# A minibinder for an arginine-rich face of a bacterial pleckstrin homology domain

A surface that mixes exposed hydrocarbon with positive charge poses a double problem: a binder must cover the nonpolar side chains while leaving nearby charges either solvated or paired. The bacterial pleckstrin homology domain-containing protein from Solirubrobacterales presented such a site, with valine, methionine and leucine lying among several arginines. The structures and outcomes described here were all predicted by modeling, and none was checked by experiment.

Target sequence: MSDIEVTGGDVVVRFNGRQAVMALARQVSVPLTSVRSVDVVADGWDLDLGLRVGGTGIPHRLAFGRFRPRGGGRTFAALYAGSPALVIDTEGGDWDRLAITLDDPDAAAAKIRRAAGLA

Starting design, a helical minibinder of 79 residues: DELRERMERYYELVARLPEEEAEELYRRAQAFVAEGRRRGMSAEEIYREAERRFDGLFAFFVFAVLVEYALEEAEERAQ

Modelled complex:
């Protein structure tokens, strides 16, 4: 699973070697001040990712990398199908959305909301 | 095409690798790319050396690391 932290004023997702190759990135981050909402979805595979523009997608199994949803915007995804995912929506940065499968997405969401001053 | 299909097969293989093996390959590829860059080699030169000296799976990890560098650099310039 991916590792997510709040450090140095950023929300940072770090990838292990397999994930980094699939995502074509060692990590992805957004400024904490750019975070507008943090949600947990029951199955990250239900998200509308749209066009994959860089990374790996295996239908019904996983999606890692850079995506362009049909509704617009830039999404970085690191998703395993059939598992809950953390969804972070942002404004003003390189990404409009991060979508990450985690072991305990509720705990991560609570931590990020507190750090970002979201109630 | 044949190149796209080959890359898809490698991505599927990577998705199924034991985690420890993938970590080892990734670490080795990072070191290989870092060394080539210190020597002033282009991305193409680094990849061709990996392909010549090693098996296709390692060369694929080197390719992925090179793409990581390129994408990160392009994103930094866009800021």
């Amino acid at each position: 699973m991916s590792d997510i932290e709040v450090t140095g004023g950023d929300v940072v997702v770090r990838f292990n070697g397999r994930q980094a190759v699939m995502a074509l990135a060692r990590q992805v981050s957004v400024p904490l001040t750019s975070v507008r909402s943090v949600d947990v979805v029951a199955d990250g595979w239900d998200l509308d990712l749209g066009l994959r523009v860089g990374g790996t997608g295996i239908p019904h199994r996983l999606a890692f990398g850079r995506f362009r949803p049909r509704g617009g915007g830039r999404t970085f995804a690191a998703l395993y199908a059939g598992s809950p995912a953390l969804v972070i929506d942002t404004e003003g940065g390189d990404w409009d959305r991060l979508a990450i499968t985690l072991d305990d997405p509720d705990a991560a969401a609570a931590k990020i909301r507190r750090a970002a001053g979201l109630a | 095409d044949e190149l796209r299909e080959r890359m898809e097969r490698y991505y599927e293989l990577v998705a199924r690798l034991p985690e420890e093996e993938a970590e080892e390959l990734y670490r080795r590829a990072q070191a290989f790319v870092a060394e080539g860059r210190r020597r002033g080699m282009s991305a193409e030169e680094i990849y061709r050396e990996a392909e010549r000296r090693f098996d296709g799976l390692f060369a694929f990890f080197v390719f992925a690391v090179l793409v990581e560098y390129a994408l990160e650099e392009a994103e930094e310039r866009a800021q």

At the outset, the binder's Val14, Tyr26, Phe61 and Ala64 gathered around the target's Val21, and polar contacts lay farther out. A script chose the substitutions, making each variant from the best design so far.

## The hydrogen bonds and the surroundings of the target's Val21

Where Glu19His and Gln79Tyr were made, the binder's predicted affinity slipped sharply. Glu19, in the second helix, had hydrogen-bonded to the target's Asn16, and the terminal Gln79 to the target's Asp94. Rings in place of these flexible side chains may have disturbed either bond, but the variant could not be placed reliably on the target.

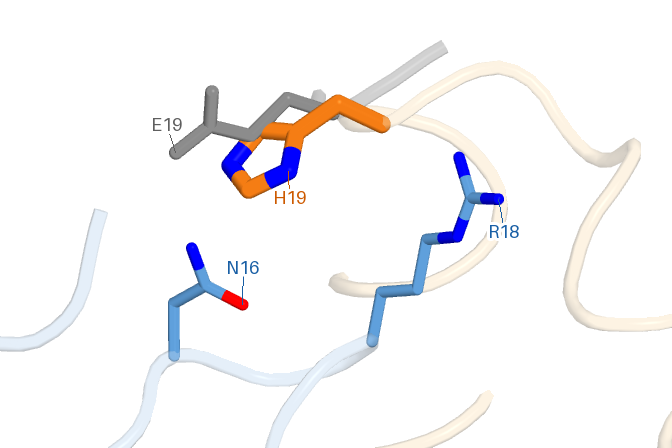
Glu19His is shown near the target's Asn16 and Arg18, with the old side chain gray, the new one orange and target residues blue. Each close-up shows one of several predicted models, with close polar atoms joined by dashes; some don't hold up in repeat predictions, and the text doesn't count them.

Computed for Glu23Gln, Tyr26Thr and Val67Leu: much weaker binding to the target. In the second helix, Glu23 had hydrogen-bonded to the backbone of the target's Gly17, while Tyr26 lay across the target's Gly17, Ala20, Val21 and Arg26. Val67, in the fourth helix, had met the target's Leu24. No dependable complex emerged, though threonine would be unlikely to cover as much surface as a tyrosine ring.

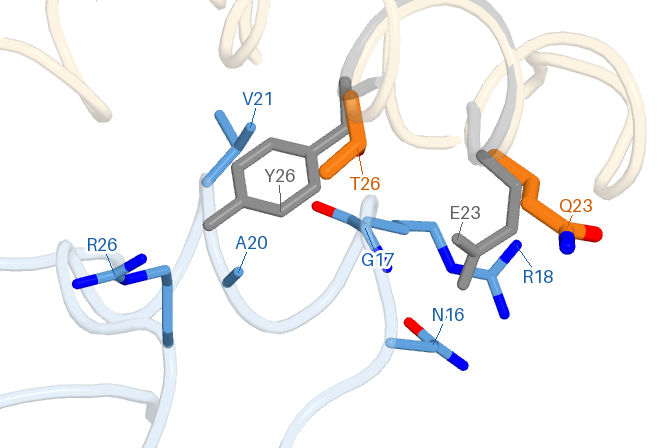
Tyr26Thr and Glu23Gln are laid onto the earlier design's pose, beside the target's Gly17, Ala20, Val21 and Arg26.

The modeled complex suggested that Arg4Glu, Glu12Ala, Val14Ile and Glu75Leu loosened binding relative to the best design so far. In the first helix, Arg4 had lacked a lasting partner, Glu12 had grazed the target's Ile58, and Val14 had rested against the target's Arg18 and Val21. Leucine could not keep Glu75's salt bridge to the target's Arg66, and isoleucine may have crowded position 14, but the new contacts were too uncertain to tell.

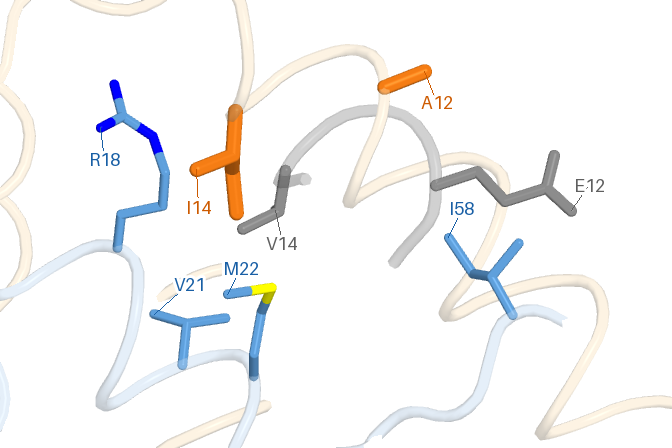
Val14Ile and Glu12Ala are shown with the target's Arg18, Val21, Met22 and Ile58.

With Glu12Tyr, Glu23Gln and Glu68Asp, engagement with the target likely faded a great deal. Glu68, in the fourth helix, had leaned on the target's Leu24 and Ala25, and aspartate offered the same charge with less reach. The variant also put a ring near the target's Ile58 and neutralized a hydrogen-bond acceptor at position 23. Its placement was unresolved, as was the cause.

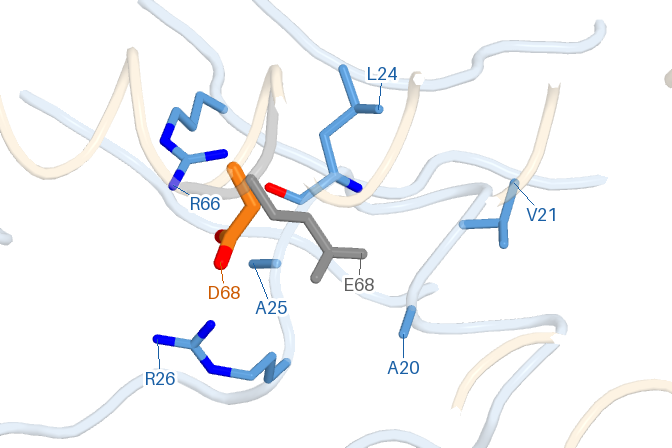
Glu68Asp is shown near the target's Leu24, Ala25 and Arg26.

Where Val14Gln, Ala15Tyr, Glu23Gln and Leu71Asp were made, predicted affinity fell steeply. Val14 and Leu71 had both touched nonpolar groups, the latter meeting the target's Leu24 and Arg66, and polar replacements may have been costly to bury. Tyrosine also needed far more room than Ala15, which had skimmed the target's Arg18, Met22, Ile58 and Leu62. No trustworthy arrangement was found, and the starting design remained the best so far.

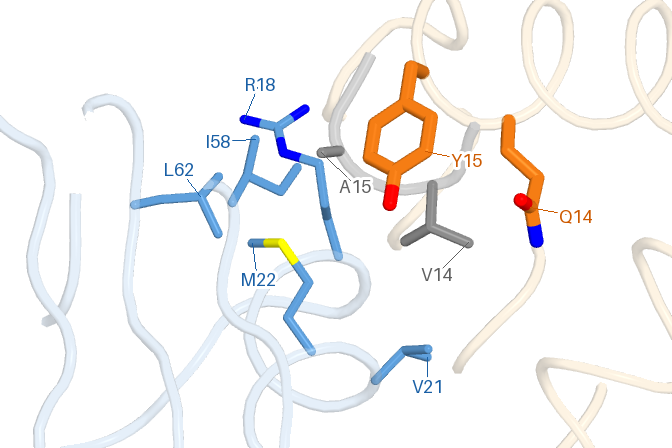
Val14Gln and Ala15Tyr are laid onto the earlier design's pose, with the target's Arg18, Val21, Met22, Ile58 and Leu62.

## The edge at the target's Arg66 and Asp94

Computed for Glu21Lys, Gln30Arg and Glu75Arg: tighter binding to the target. Reversing the charge at position 75 exchanged a salt bridge to the target's Arg66 for one to its Asp94, against which the arginine also rested. Arg30 pressed against the target's Arg26 despite their like charges, and the binder's Glu68 gained contact with that residue too. Position 21 stayed clear of the target. The new ion pair may have helped, although it was not tested alone. All three substitutions were carried forward.

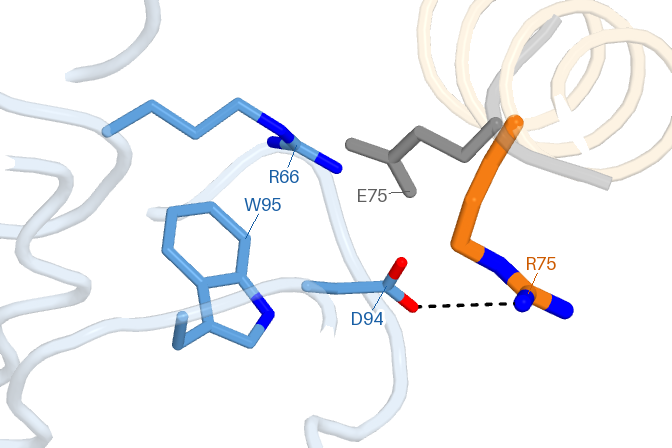
Glu75Arg is shown with the target's Arg66, Asp94 and Trp95.

## The first helix and the target's strands

The modeled complex suggested that Tyr11Phe and Phe32Leu tightened binding. Tyr11 had lain against the target's Val21, Met22 and Thr56, whereas phenylalanine met Met22, Leu24, Gly55 and Thr56. The binder's Ala15 gained a backbone hydrogen bond to the target's Arg18, while its Leu71 lost touch with the target's Leu24. Shedding the hydroxyl may have let the ring settle differently, though position 32, away from the interface, could have acted through the fold. Both substitutions were kept.

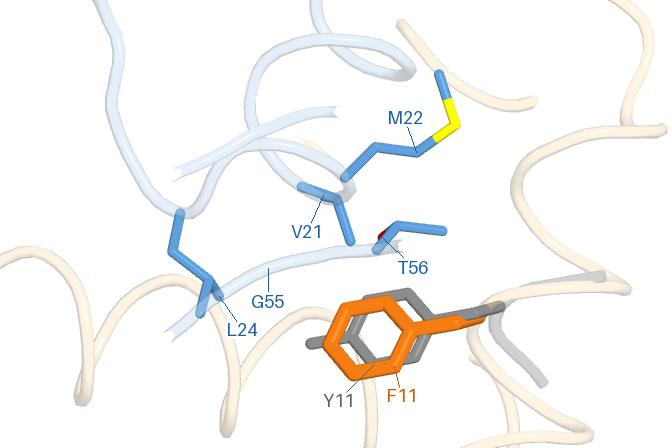
Tyr11Phe is shown among the target's Val21, Met22, Leu24, Gly55 and Thr56.

With Glu8Asp, Phe11Met, Tyr26Asp and Ala64Gly, engagement likely faded severely. Glu8 had by then formed a salt bridge with the target's Arg52, which a shorter acid might not reach. Two aromatic rings were also removed, along with the Ala64 methyl group that touched the target's Val21. The model gave no credible placement, and the loss of so much nonpolar surface was one plausible reason.

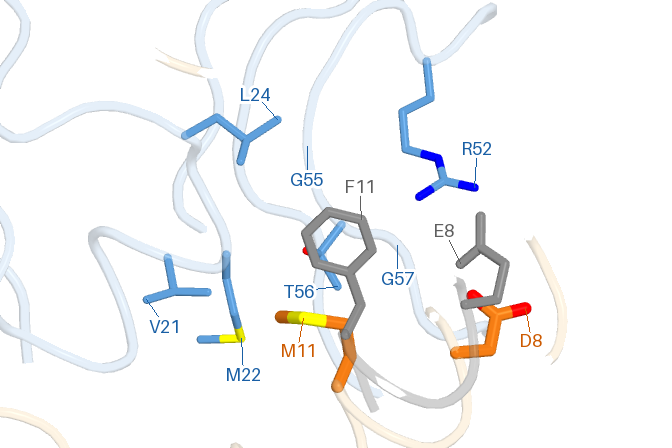
Phe11Met and Glu8Asp are shown with the target's Met22, Leu24, Arg52, Gly55 and Thr56.

Where Glu12Arg and Arg16Glu were made, predicted affinity was essentially preserved. Arginine lay against the target's Ile58 much as glutamate had, presumably through its methylene groups. Glu16 formed a salt bridge to the target's Arg61 where Arg16 had held no stable contact, but Ala15's backbone hydrogen bond disappeared. These effects may have canceled, and the pair was not retained.

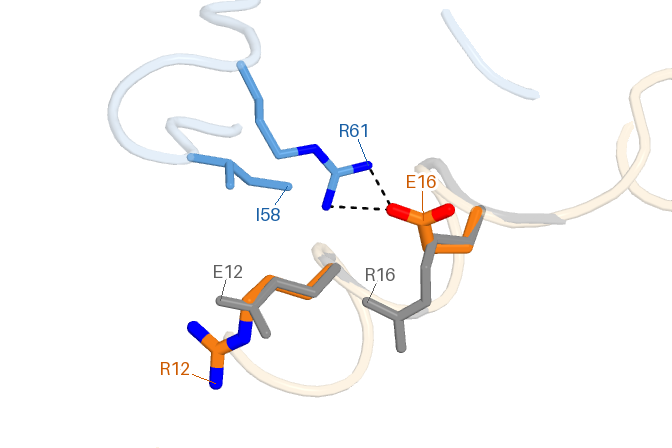
Glu12Arg and Arg16Glu are shown with the target's Ile58 and Arg61.

## The rim around the target's Asn16 and Arg18

Computed for Glu12Ile, Glu19Ile, Ala22Leu and Leu71Tyr: far weaker binding. Isoleucines replaced the acids that had met the target's Ile58 and Asn16. Ala22 had sat against the target's Arg18, and Leu71 against its Arg66, so larger side chains may have been hard to accommodate. Without a well-defined complex, crowding remained a conjecture.

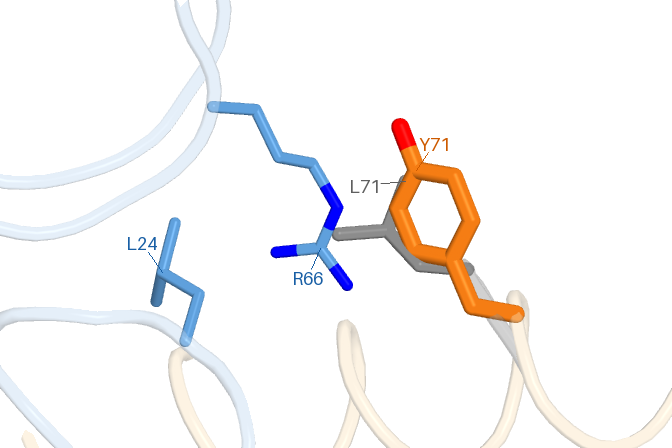
Leu71Tyr is laid onto the earlier design's pose, beside the target's Leu24 and Arg66.

The modeling suggested that Val14Asn, Glu19Phe and Glu23Asp loosened binding greatly. Asparagine put an amide where valine had touched the target's Arg18 and Val21, and phenylalanine could not keep the hydrogen bond to its Asn16. Aspartate may have fallen short of the target's Gly17 backbone. None of this could be confirmed, because the binder's position was uncertain.

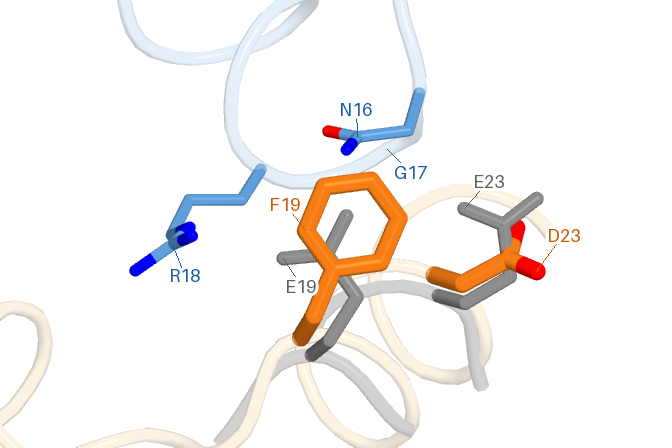
Glu19Phe and Glu23Asp are laid onto the earlier design's pose, near the target's Asn16, Gly17 and Arg18.

## The contacts with the target's Gly55, Thr56 and Ile58

With Leu3Phe and Glu12Arg, engagement likely remained steady. Neither residue at position 3 made a sustained contact, and Arg12 again took over glutamate's place against the target's Ile58. That contact seemed to care little about the sign of the charge. The variant was set aside.

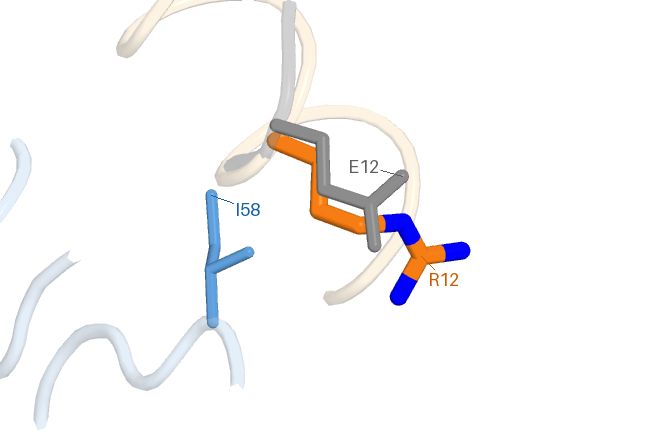
Glu12Arg is shown beside the target's Ile58.

Where Glu8Gln, Phe11Gln and Glu19Leu were made, predicted affinity was about the same. Gln8 gave up the salt bridge to the target's Arg52 and only brushed its Gly57. Leu19 merely grazed the target's Asn16 and Arg18, and Ala15's backbone hydrogen bond was lost. Gln11, however, hydrogen-bonded to the backbone of the target's Gly55 while still touching its Thr56, which may have compensated. Although not adopted, the variant suggested that none of the three replaced side chains was indispensable.

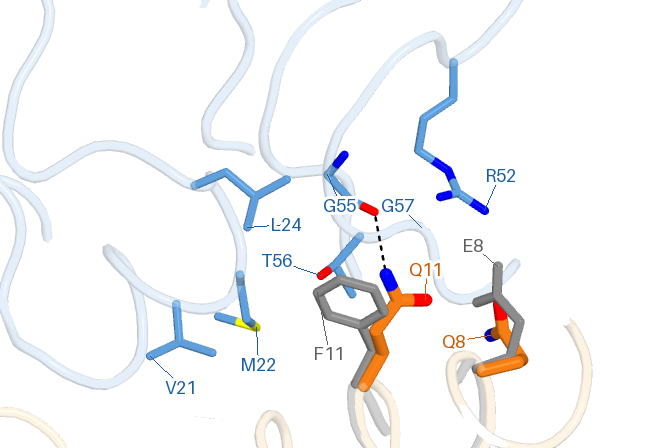
Phe11Gln and Glu8Gln are shown with the target's Arg52, Gly55, Thr56 and Gly57.

## The second helix and its neighbors

Computed for Glu19Gln and Tyr26Ile: much weaker binding. Tyrosine had spanned the target's Gly17, Ala20 and Val21, but isoleucine reached only Gly17. Gln19 lost the hydrogen bond to the target's Asn16 and just skimmed its Arg18. The binder's Glu23 gained contact with that asparagine, while Ala15's backbone hydrogen bond vanished. Since both lost bonds had been dispensable in the preceding variant, the missing ring was the likelier cause.

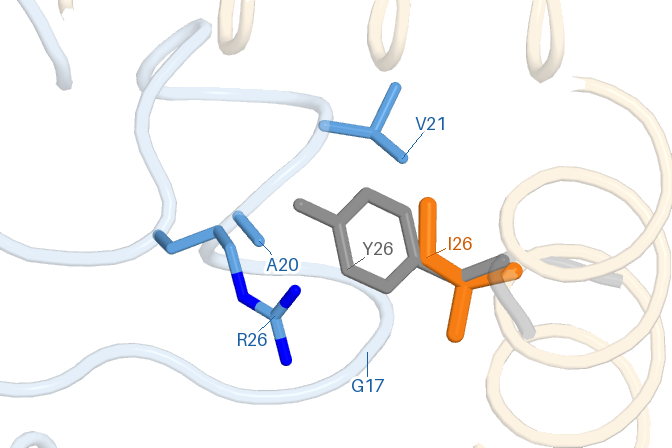
Tyr26Ile is shown with the target's Gly17, Ala20, Val21 and Arg26.

The modeled complex suggested that Glu12Arg, Arg16Glu, Glu24Arg and Arg30Gln tightened binding. As before, Arg12 lay against the target's Ile58, Glu16 paired with its Arg61, and Ala15's backbone hydrogen bond was lost. Restoring Gln30 withdrew a positive charge from beside the target's Arg26, and the binder's Glu19 gained contact with the target's Arg18. Position 24 had no persistent partner. The first two substitutions had been neutral as a pair, so the gain probably required one or both of the others, perhaps through reduced repulsion. All four were carried forward.

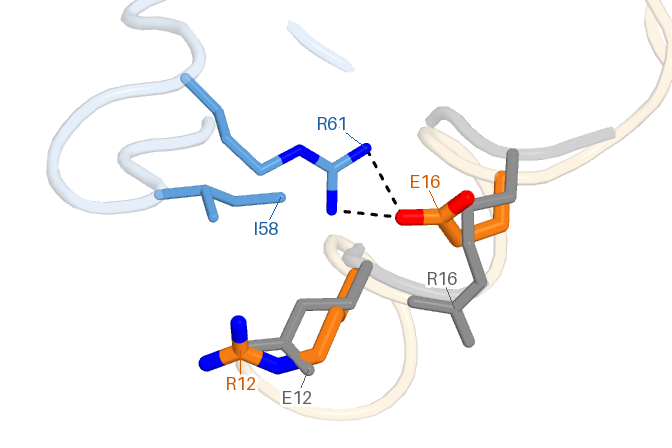
Glu12Arg and Arg16Glu are shown beside the target's Ile58 and Arg61.

With Glu16Ile, Pro18Gln, Tyr26Gln and Phe61Tyr, engagement likely faded markedly. Isoleucine could not pair with the target's Arg61, and glutamine relaxed a loop whose proline had grazed the target's Arg18. Beside the target's Val21, one ring was removed and another acquired a hydroxyl. These changes may have spoiled the nonpolar cluster, but no reliable complex was obtained and the variant was dropped.

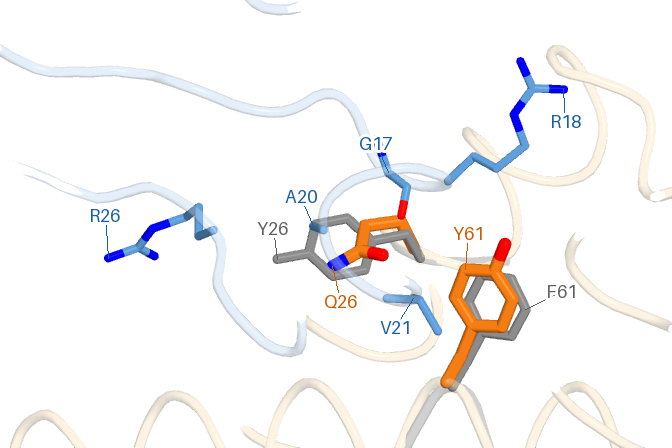
Tyr26Gln and Phe61Tyr are laid onto the earlier design's pose, around the target's Gly17, Ala20 and Val21.

## The interface as a whole

The best design overall carried Tyr11Phe, Glu12Arg, Arg16Glu, Glu21Lys, Glu24Arg, Phe32Leu and Glu75Arg. It was predicted to bind far better than the starting design, with a confidently modeled interface.

Final design: DELRERMERYFRLVAELPEEKAERLYRRAQALVAEGRRRGMSAEEIYREAERRFDGLFAFFVFAVLVEYALEEARERAQ

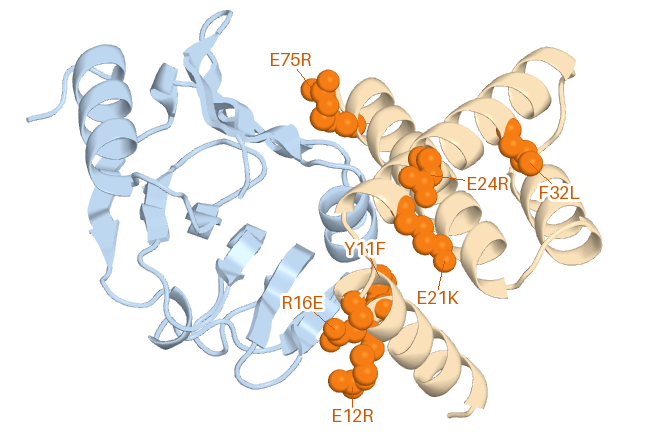
The final complex is shown with the target pale blue, the binder pale orange and the side chains that differ from the start as orange spheres.

The predictions favored a nonpolar enclosure for the target's Val21, built from the binder's Val14, Tyr26, Phe60, Phe61 and Ala64, with Val67 and Phe11 covering the target's Leu24. They also favored keeping Glu23 at the target's Gly17 backbone and the small Ala22 against its Arg18, where the backbone of the binder's Leu17 made a hydrogen bond. Position 11 suited phenylalanine, although glutamine was tolerated in a variant where it found a backbone partner.

At the rim, the favored design paired Glu8, Glu16 and Glu19 with the target's Arg52, Arg61 and Arg18, respectively, though these acids appeared more negotiable. Position 12 accepted a long side chain of either charge. Arg75's bridge to the target's Asp94 was not among the final contacts, so its value remained uncertain.

The predictions argued against replacing Tyr26 with a smaller, nonaromatic residue, altering Val14 or Glu23, and, more tentatively, placing a positive charge at position 30 beside the target's Arg26. Because substitutions always came in groups, these cautions rested on patterns across variants rather than on isolated tests.